Student: The target is a diguanylate cyclase domain-containing protein from Clostridioides difficile, possibly just one domain of it: DIVIGEYIVLIEIDNLKMIKVYEGHNVVDKILCYFVSLLNKELINSTSIIRLGGDEFIVIFSSDVDKNYVYSQLEALRENFLKVFSKYKYLSFSYGVDTVKRNLKLTIVELDKKMYKNKKKFDKNDY

The starting design is a 63-residue minibinder: MKNRKRKKFKVNYKVDGEPKPPFELEVWDSEIRLIAYAALLKTFLEVRYKGKKVEVTIEEIKE

Folding the sequences together gives this model.
Amino acid sequence: DIVIGEYIVLIEIDNLKMIKVYEGHNVVDKILCYFVSLLNKELINSTSIIRLGGDEFIVIFSSDVDKNYVYSQLEALRENFLKVFSKYKYLSFSYGVDTVKRNLKLTIVELDKKMYKNKKKFDKNDY
Amino acid sequence: MKNRKRKKFKVNYKVDGEPKPPFELEVWDSEIRLIAYAALLKTFLEVRYKGKKVEVTIEEIKE
């Protein structure tokens, strides 16, 4: 109950299934290990990092940070991630950002939508 | 430097009474807020299963 007003970020690594098919399980494991290390190293103002089984992550930031700061941190993270794994053309991650509301279900529904929109904008800009 | 400790949890859950394959939850947190994470995870699963009833049990995996 004490997360109301904190920033919640939902992250999904894009196209890992395709990379597993072409490069194998060991490469996917290296990508995931590096991503986890990057989250911990770069998102130092976050309070919690939660890995949901595979390629999905939740990050929580204190309500004391600015929302624009959260977005800037995530974009810097994406730039770093893409640079390191530049040879995997379709590898990226998508994210949604919102504040945690009293209606937690609505918060999650809207967060999913924001992550999906982030993913679609990236795909449209491939050209 | 922020000192985060990794904790692992085994998640067992049911969707409309049907057990699903368990998975691991990995958390890096300076303070473990397990009750808040349980509520968040349950809600997340309910959204992904389109409002079906989800029952979640979370237990820490000790190293």

Where do they meet?

Tutor: The binder's second strand pairs with the target strand around Ile49 and Arg51. Its helix covers a hydrophobic patch including target Ile8, Leu10 and Ile108, and its Arg4 reaches the target loop at Leu43 and Ser46. All structures and binding effects here are computed, not measured. Each variant is made from, and compared with, the best design so far, the incumbent.

Student: Is binding predicted to be lost with binder Asp29→Glu?

Tutor: Yes, it declines. Asp29 hydrogen-bonds to target Ser48, whereas Glu29 finds no steady partner and the pose shifts. The extra methylene may carry the carboxylate out of position.

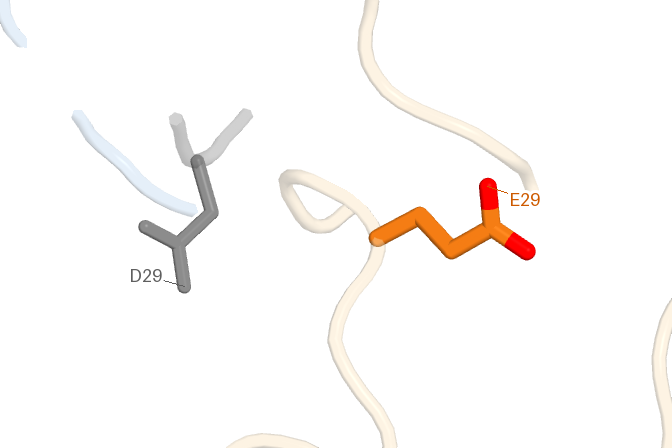
Asp29→Glu, with the old binder overlaid on the new pose; close-ups show old side chains gray, new ones orange and target residues blue, though none is near enough here. In every panel, a dashed line is a polar contact in that particular model; the discussion ignores those that don't recur across predictions.

Student: With Ala36→Ser, is the modelled binder less sticky?

Tutor: No, stickier, and this becomes the incumbent. Ala36 has no steady contact, while Ser36 makes a backbone hydrogen bond to target Asp1. Binder Ile35 also settles against target Ile2, so a better hold on the target's N-terminus may explain it.

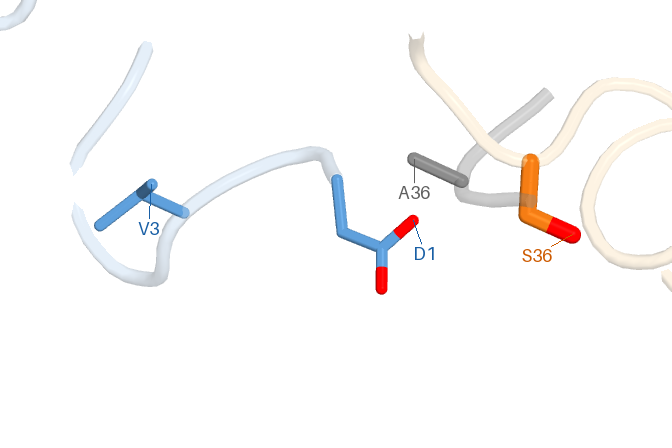
Ala36→Ser beside target Asp1 and Val3.

Student: Is Glu26→Gln a predicted gain, loss or neutral change?

Tutor: A loss. Glu26 has a salt bridge and backbone pairing with target Arg51. Uncharged Gln26 pairs with target Ile49 instead, and the pose moves. The new arrangement apparently fails to repay the contacts given up.

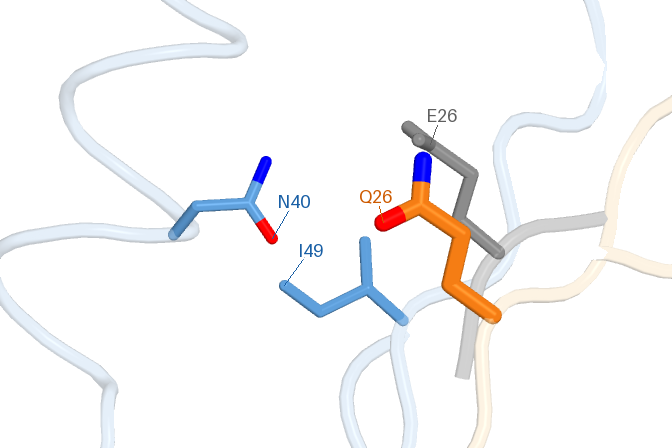
Glu26→Gln near target Asn40 and Ile49, with the old binder overlaid.

Student: Is computed binding lost with Glu24→Leu, Glu26→Leu and Trp28→Leu together?

Tutor: No, it's gained, and all three carry forward. The strand slides two residues along the target: the backbone partners of binder positions 24, 26 and 28 change from Gly53, Arg51 and Ile49 to Arg51, Ile49 and Thr47. Binder Arg6 gains hydrogen bonds to target Asn40 and Ser46. The salt bridge to Arg51 is evidently dispensable. Leucines may suit this register, but none can be credited separately.

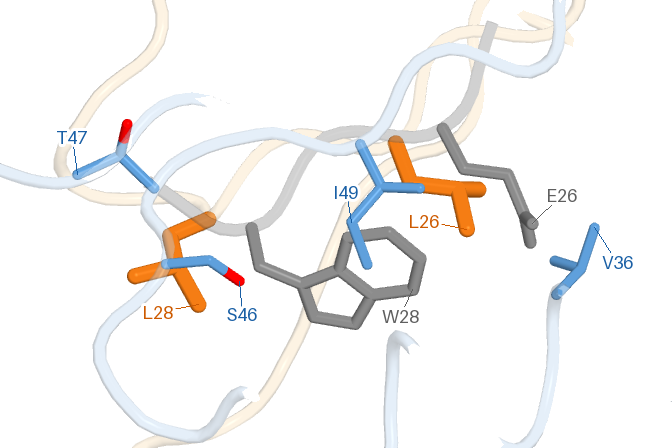
Trp28→Leu and Glu26→Leu near target Val36, Thr47 and Ile49, with the old binder overlaid.

Student: Do Arg6→Leu, Leu28→Phe, Ser36→Lys and Leu41→Ala make the modelled binder less sticky?

Tutor: Yes, much less. Leu6 drops arginine's hydrogen bonds, Ala41 no longer reaches target Ile50, and Lys36 leaves the target's N-terminus for Ser48. Phe28 pairs with target Ile49, as Trp28 did, and binder residues 24 and 26 lose their backbone partners. Disrupted strand pairing is a plausible cause.

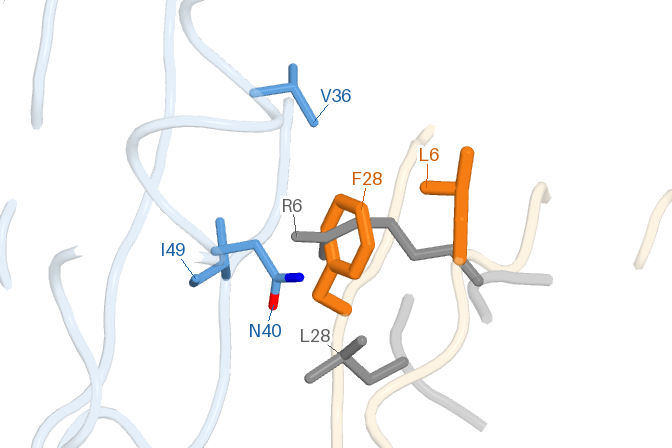
Leu28→Phe and Arg6→Leu near target Val36, Asn40 and Ile49, with the old binder overlaid.

Student: How would you label the prediction for Lys2→Ser?

Tutor: Neutral, so the incumbent stays. In this pose neither side chain has a steady contact to lose or offer.

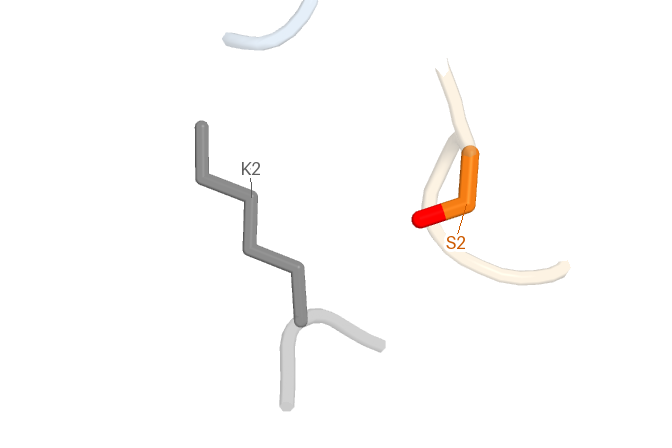
Lys2→Ser, with the old binder overlaid and no target residue near enough to draw.

Student: Is binding expected to fall with Leu24→Arg, Arg33→Asn and Leu41→Val?

Tutor: Yes, it falls. Asn33 gives up the salt bridge to target Glu6, and binder Leu40 leaves target Ile8, though Val41 still meets target Ile50. Arg24 keeps its backbone bond to target Arg51 but brings like charges close. The blame can't be divided.

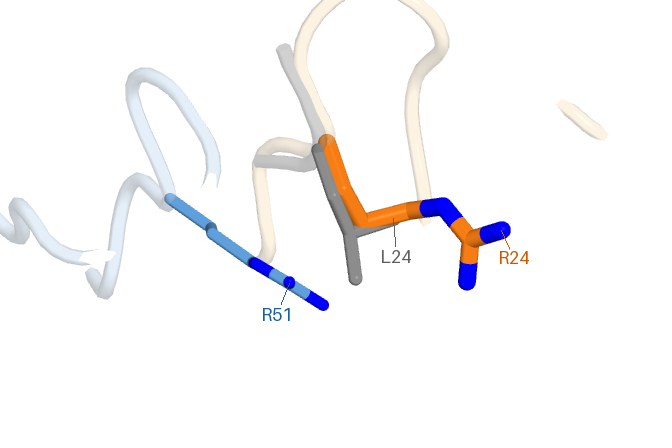
Leu24→Arg beside target Arg51.

Student: With Lys2→Ser, Phe23→Met and Ser30→Leu, does predicted stickiness drop?

Tutor: Yes, it drops. Phe23 covers target Ile50 and Leu52, while Met23 reaches only Leu52, and binder Glu31 leaves target Thr47. Positions 2 and 30 have no steady contact before or after. These small changes don't identify a cause.

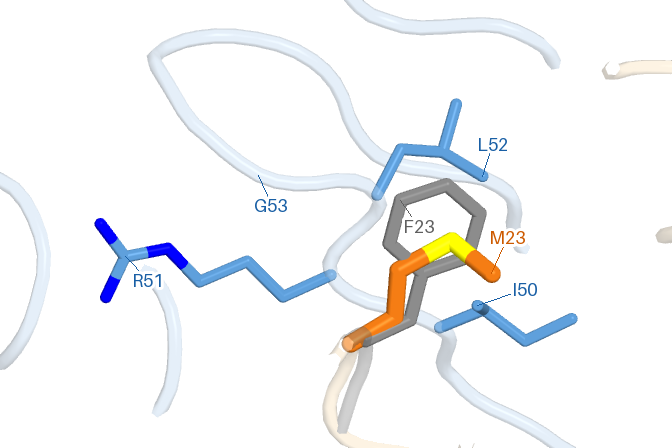
Phe23→Met beside target Ile50, Arg51, Leu52 and Gly53.

Student: Gain, loss or neutral for Pro21→Glu with Phe23→Met?

Tutor: Neutral, by prediction. Position 21 stays off the target, and Met23 trades target Ile50 for Arg51 while keeping Leu52. Methionine seems an adequate hydrophobic stand-in, so it probably doesn't explain the previous loss alone.

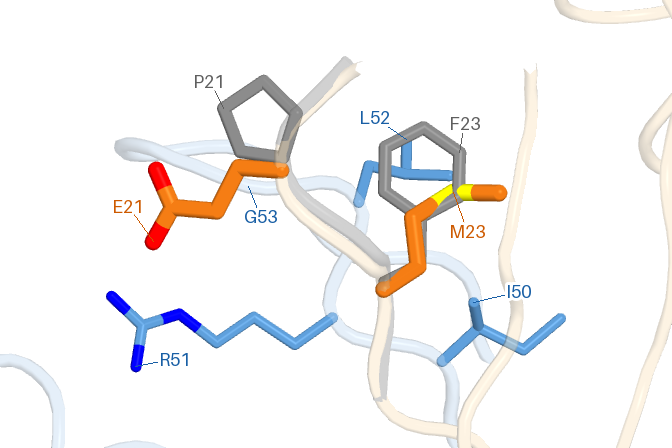
Phe23→Met and Pro21→Glu, with target Ile50 through Gly53.

Student: Is modelled binding lost with Arg48→Lys?

Tutor: Yes, it declines. Arg48 forms salt bridges with target Glu56 and Asp112, and Lys48 holds neither. Lysine keeps the charge, but its shorter side chain and single amine may be poorly placed between those acids.

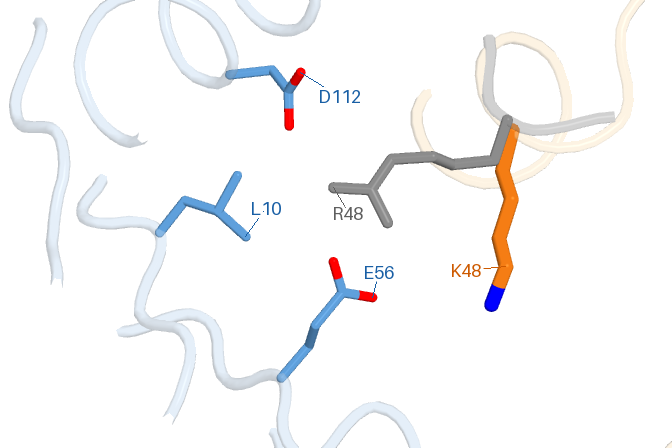
Arg48→Lys near target Leu10, Glu56 and Asp112.

Student: Are Lys2→Ser, Phe23→Met, Arg33→Pro and Leu45→His expected to make the binder less sticky?

Tutor: No, stickier, and all four join the incumbent. Met23 keeps target Leu52, Pro33 gives up the salt bridge to target Glu6, and positions 2 and 45 make no steady contact. Binder Leu26 gains packing against target Ile49, and Tyr37 a hydrogen bond to target Ser48. Proline might stiffen the loop before the helix, but the contacts don't clearly explain the gain.

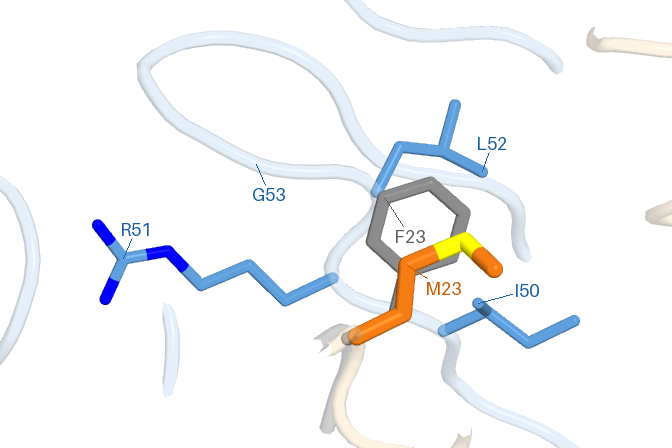
Phe23→Met with target Ile50, Arg51, Leu52 and Gly53.

Student: What is the predicted label for Lys8→Leu?

Tutor: Neutral. Neither residue engages the target. Elsewhere, binder Leu28 and Asp29 gain contacts while Arg6 loses some, perhaps cancelling out.

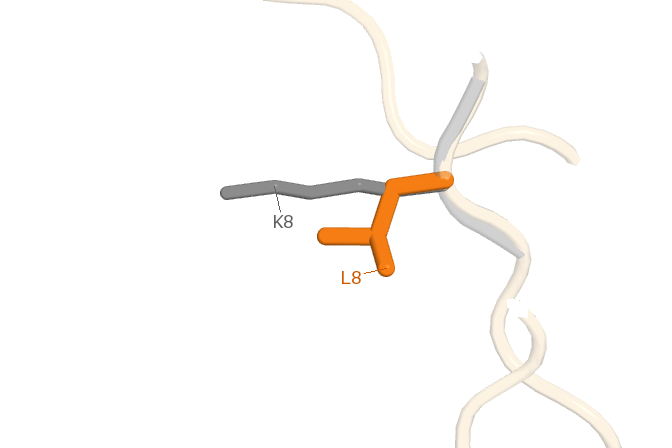
Lys8→Leu, with no target residue near enough to draw.

Student: Does computed binding suffer with Ile32→Met and Arg48→Ala?

Tutor: No, it's preserved, though the incumbent stays. Met32 keeps target Val3 but releases Ile2, and Ala48 loses both salt bridges. So losing those bridges can't be the whole explanation for the lysine result. An unpaired lysine may cost more than alanine, or the other substitutions may compensate.

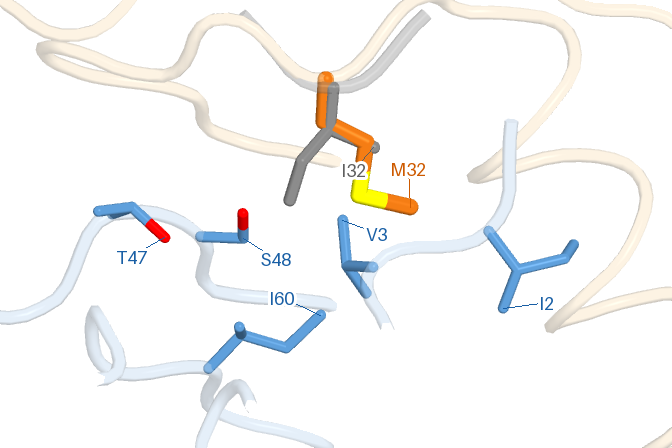
Ile32→Met near target Ile2, Val3, Thr47, Ser48 and Ile60.

Student: Is the modelled binder less sticky with Leu26→Tyr, Leu28→Gln, Glu31→Trp and Thr43→Tyr?

Tutor: No, about equally sticky. Tyr26 and Gln28 keep the backbone pairing, and Gln28 adds hydrogen bonds to the backbone of target Ile44 and Ser46. Trp31 has no steady partner. Tyr43 loses target Ile108, while binder Glu46 gains a salt bridge to target Lys105. The strand seems to tolerate varied side chains while its register holds.

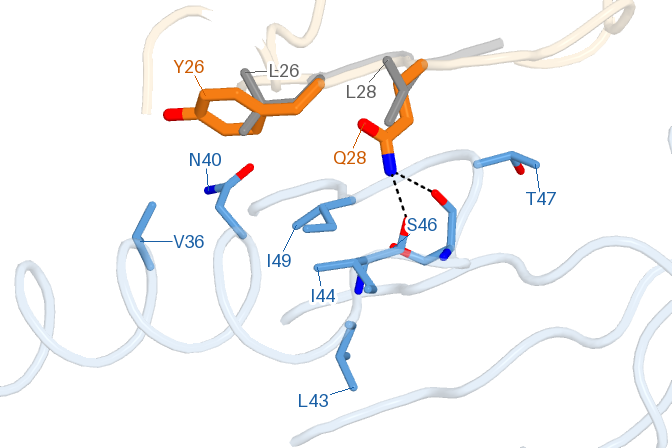
Leu26→Tyr and Leu28→Gln near target Ile44, Ser46, Thr47 and Ile49.

Student: How do the predictions class Arg6→Phe, Leu24→Lys, Leu28→Ile and Val47→Ala?

Tutor: As a large loss. Lys24 and Ile28 lose the backbone bonds to target Arg51 and Thr47, and Phe6 swaps arginine's hydrogen bonds for contact with target Val36. Ala47 no longer reaches target Ile108 or Val109. Strand and helix both loosen, which probably explains the size of the drop.

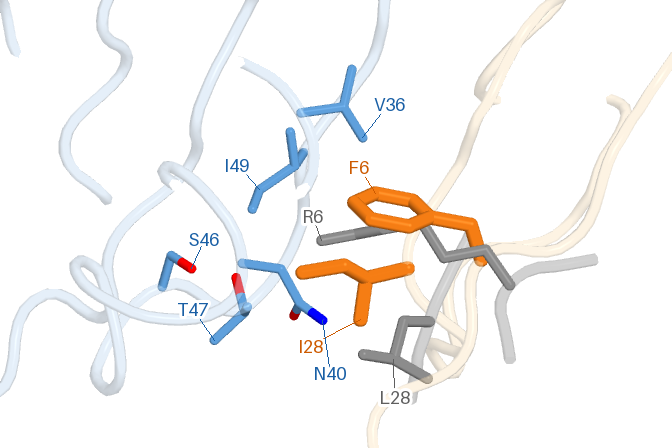
Arg6→Phe and Leu28→Ile near target Val36, Asn40, Thr47 and Ile49, with the old binder overlaid.

Student: Is binding predicted to be lost with Arg6→Gly and Ala39→Ser?

Tutor: No, it's gained, and both carry forward. Gly6 gives up the hydrogen bonds to target Asn40 and Ser46, while Ser39, like alanine, only grazes target Leu104. Binder Arg4 gains a bond to the backbone of target Ile44, and Leu28 packs against target Thr47 and Ile49. Glycine may make room for them. Losing arginine at position 6 therefore needn't explain the earlier large drops.

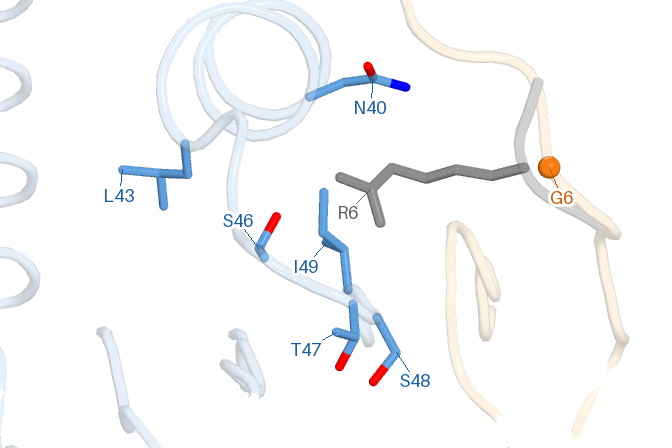
Arg6→Gly near target Asn40, Leu43 and Ser46 through Ile49.

Student: Do Phe44→Tyr and Val47→Ile reduce the expected stickiness?

Tutor: No, it's about the same. Tyr44 loses target Leu10 but hydrogen-bonds to Glu56, and Ile47 keeps target Lys105 and Ile108 but not Val109. Similar side chains appear to cover the patch comparably.

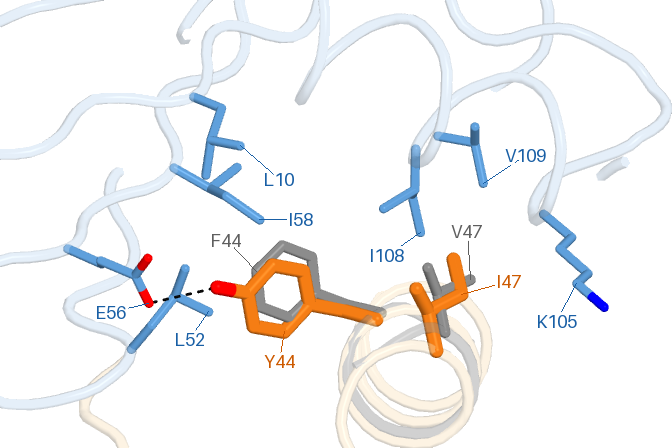
Phe44→Tyr and Val47→Ile among target Leu10, Leu52, Glu56, Ile108 and Val109.

Student: And the computed label for Leu24→Ile with Asp29→Asn?

Tutor: Neutral. Both keep their backbone bonds, to target Arg51 and Thr47 respectively, and such bonds need no particular side chain. Binder Ser30 leaves target Thr47 at no evident cost.

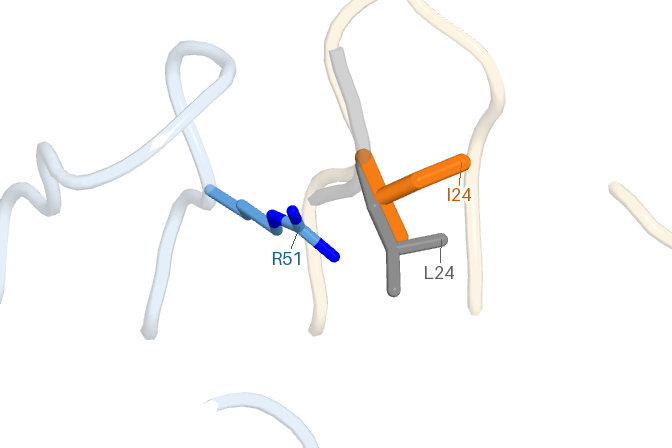
Leu24→Ile beside target Arg51.

Student: Is predicted binding lost with Arg4→Gln and Leu25→Pro?

Tutor: Yes, it declines sharply, and the complex is too uncertain to read new contacts from. In the incumbent, Arg4 hydrogen-bonds to the backbone of target Asn40, Leu43, Ile44 and Ser46, and Leu25 rests on target Ile50. Glutamine is shorter and uncharged, while proline lacks a backbone NH and distorts strands. Either could be responsible.

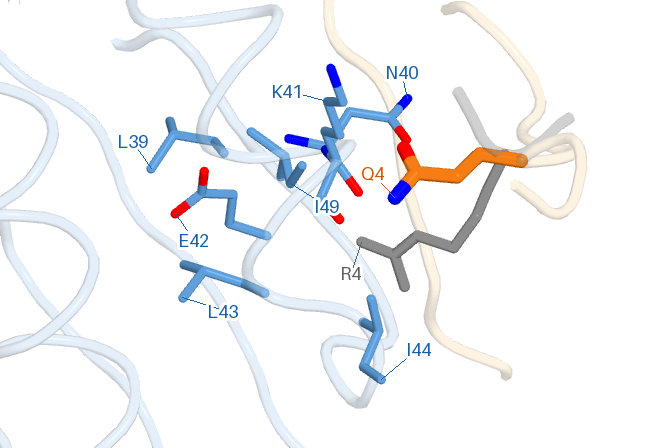
Arg4→Gln near target Leu39 through Ile44 and Ile49, with the variant laid onto the earlier design's pose.

Student: Which design is best overall?

Tutor: The incumbent carrying Lys2→Ser, Arg6→Gly, Phe23→Met, Glu24→Leu, Glu26→Leu, Trp28→Leu, Arg33→Pro, Ala36→Ser, Ala39→Ser and Leu45→His. Its modelled interface is confident, and it is predicted to bind far better than the start. Its sequence is: MSNRKGKKFKVNYKVDGEPKPPMLLLVLDSEIPLISYASLLKTFHEVRYKGKKVEVTIEEIKE

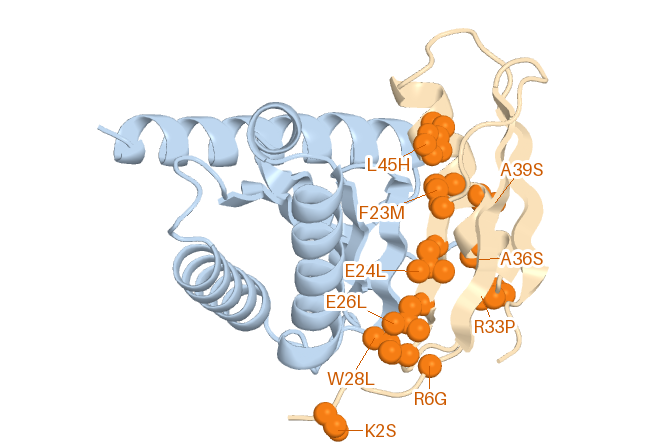
The final complex, target pale blue and binder pale orange, with side chains that differ from the start as orange spheres.

Student: What does this target want from a binder?

Tutor: The predictions favor a strand whose positions 24, 26 and 28 pair through the backbone with target Arg51, Ile49 and Thr47. Leucines serve there, though register seems to matter more than the exact side chain.

They also favor hydrophobic cover: binder Met23 or Phe23 on target Leu52, Leu25 and Leu41 on Ile50, Leu40 on Ile8, and an aromatic residue at 44 with valine or isoleucine at 47 against Ile108. At the edges, the best model has binder Arg4 gripping the backbone from target Asn40 to Ser46, glycine at 6, and serine at 36 by the target's N-terminus. Binder Arg48 reaches target Glu56 and Asp112, though it appears replaceable in some combinations.

The predictions argue against lysine at 48. More tentatively, since these come only in combinations, they disfavor proline within the strand, replacing Arg4, positive charge at 24, bulky hydrophobic residues at 6, and shrinking the side chains at 41 or 47.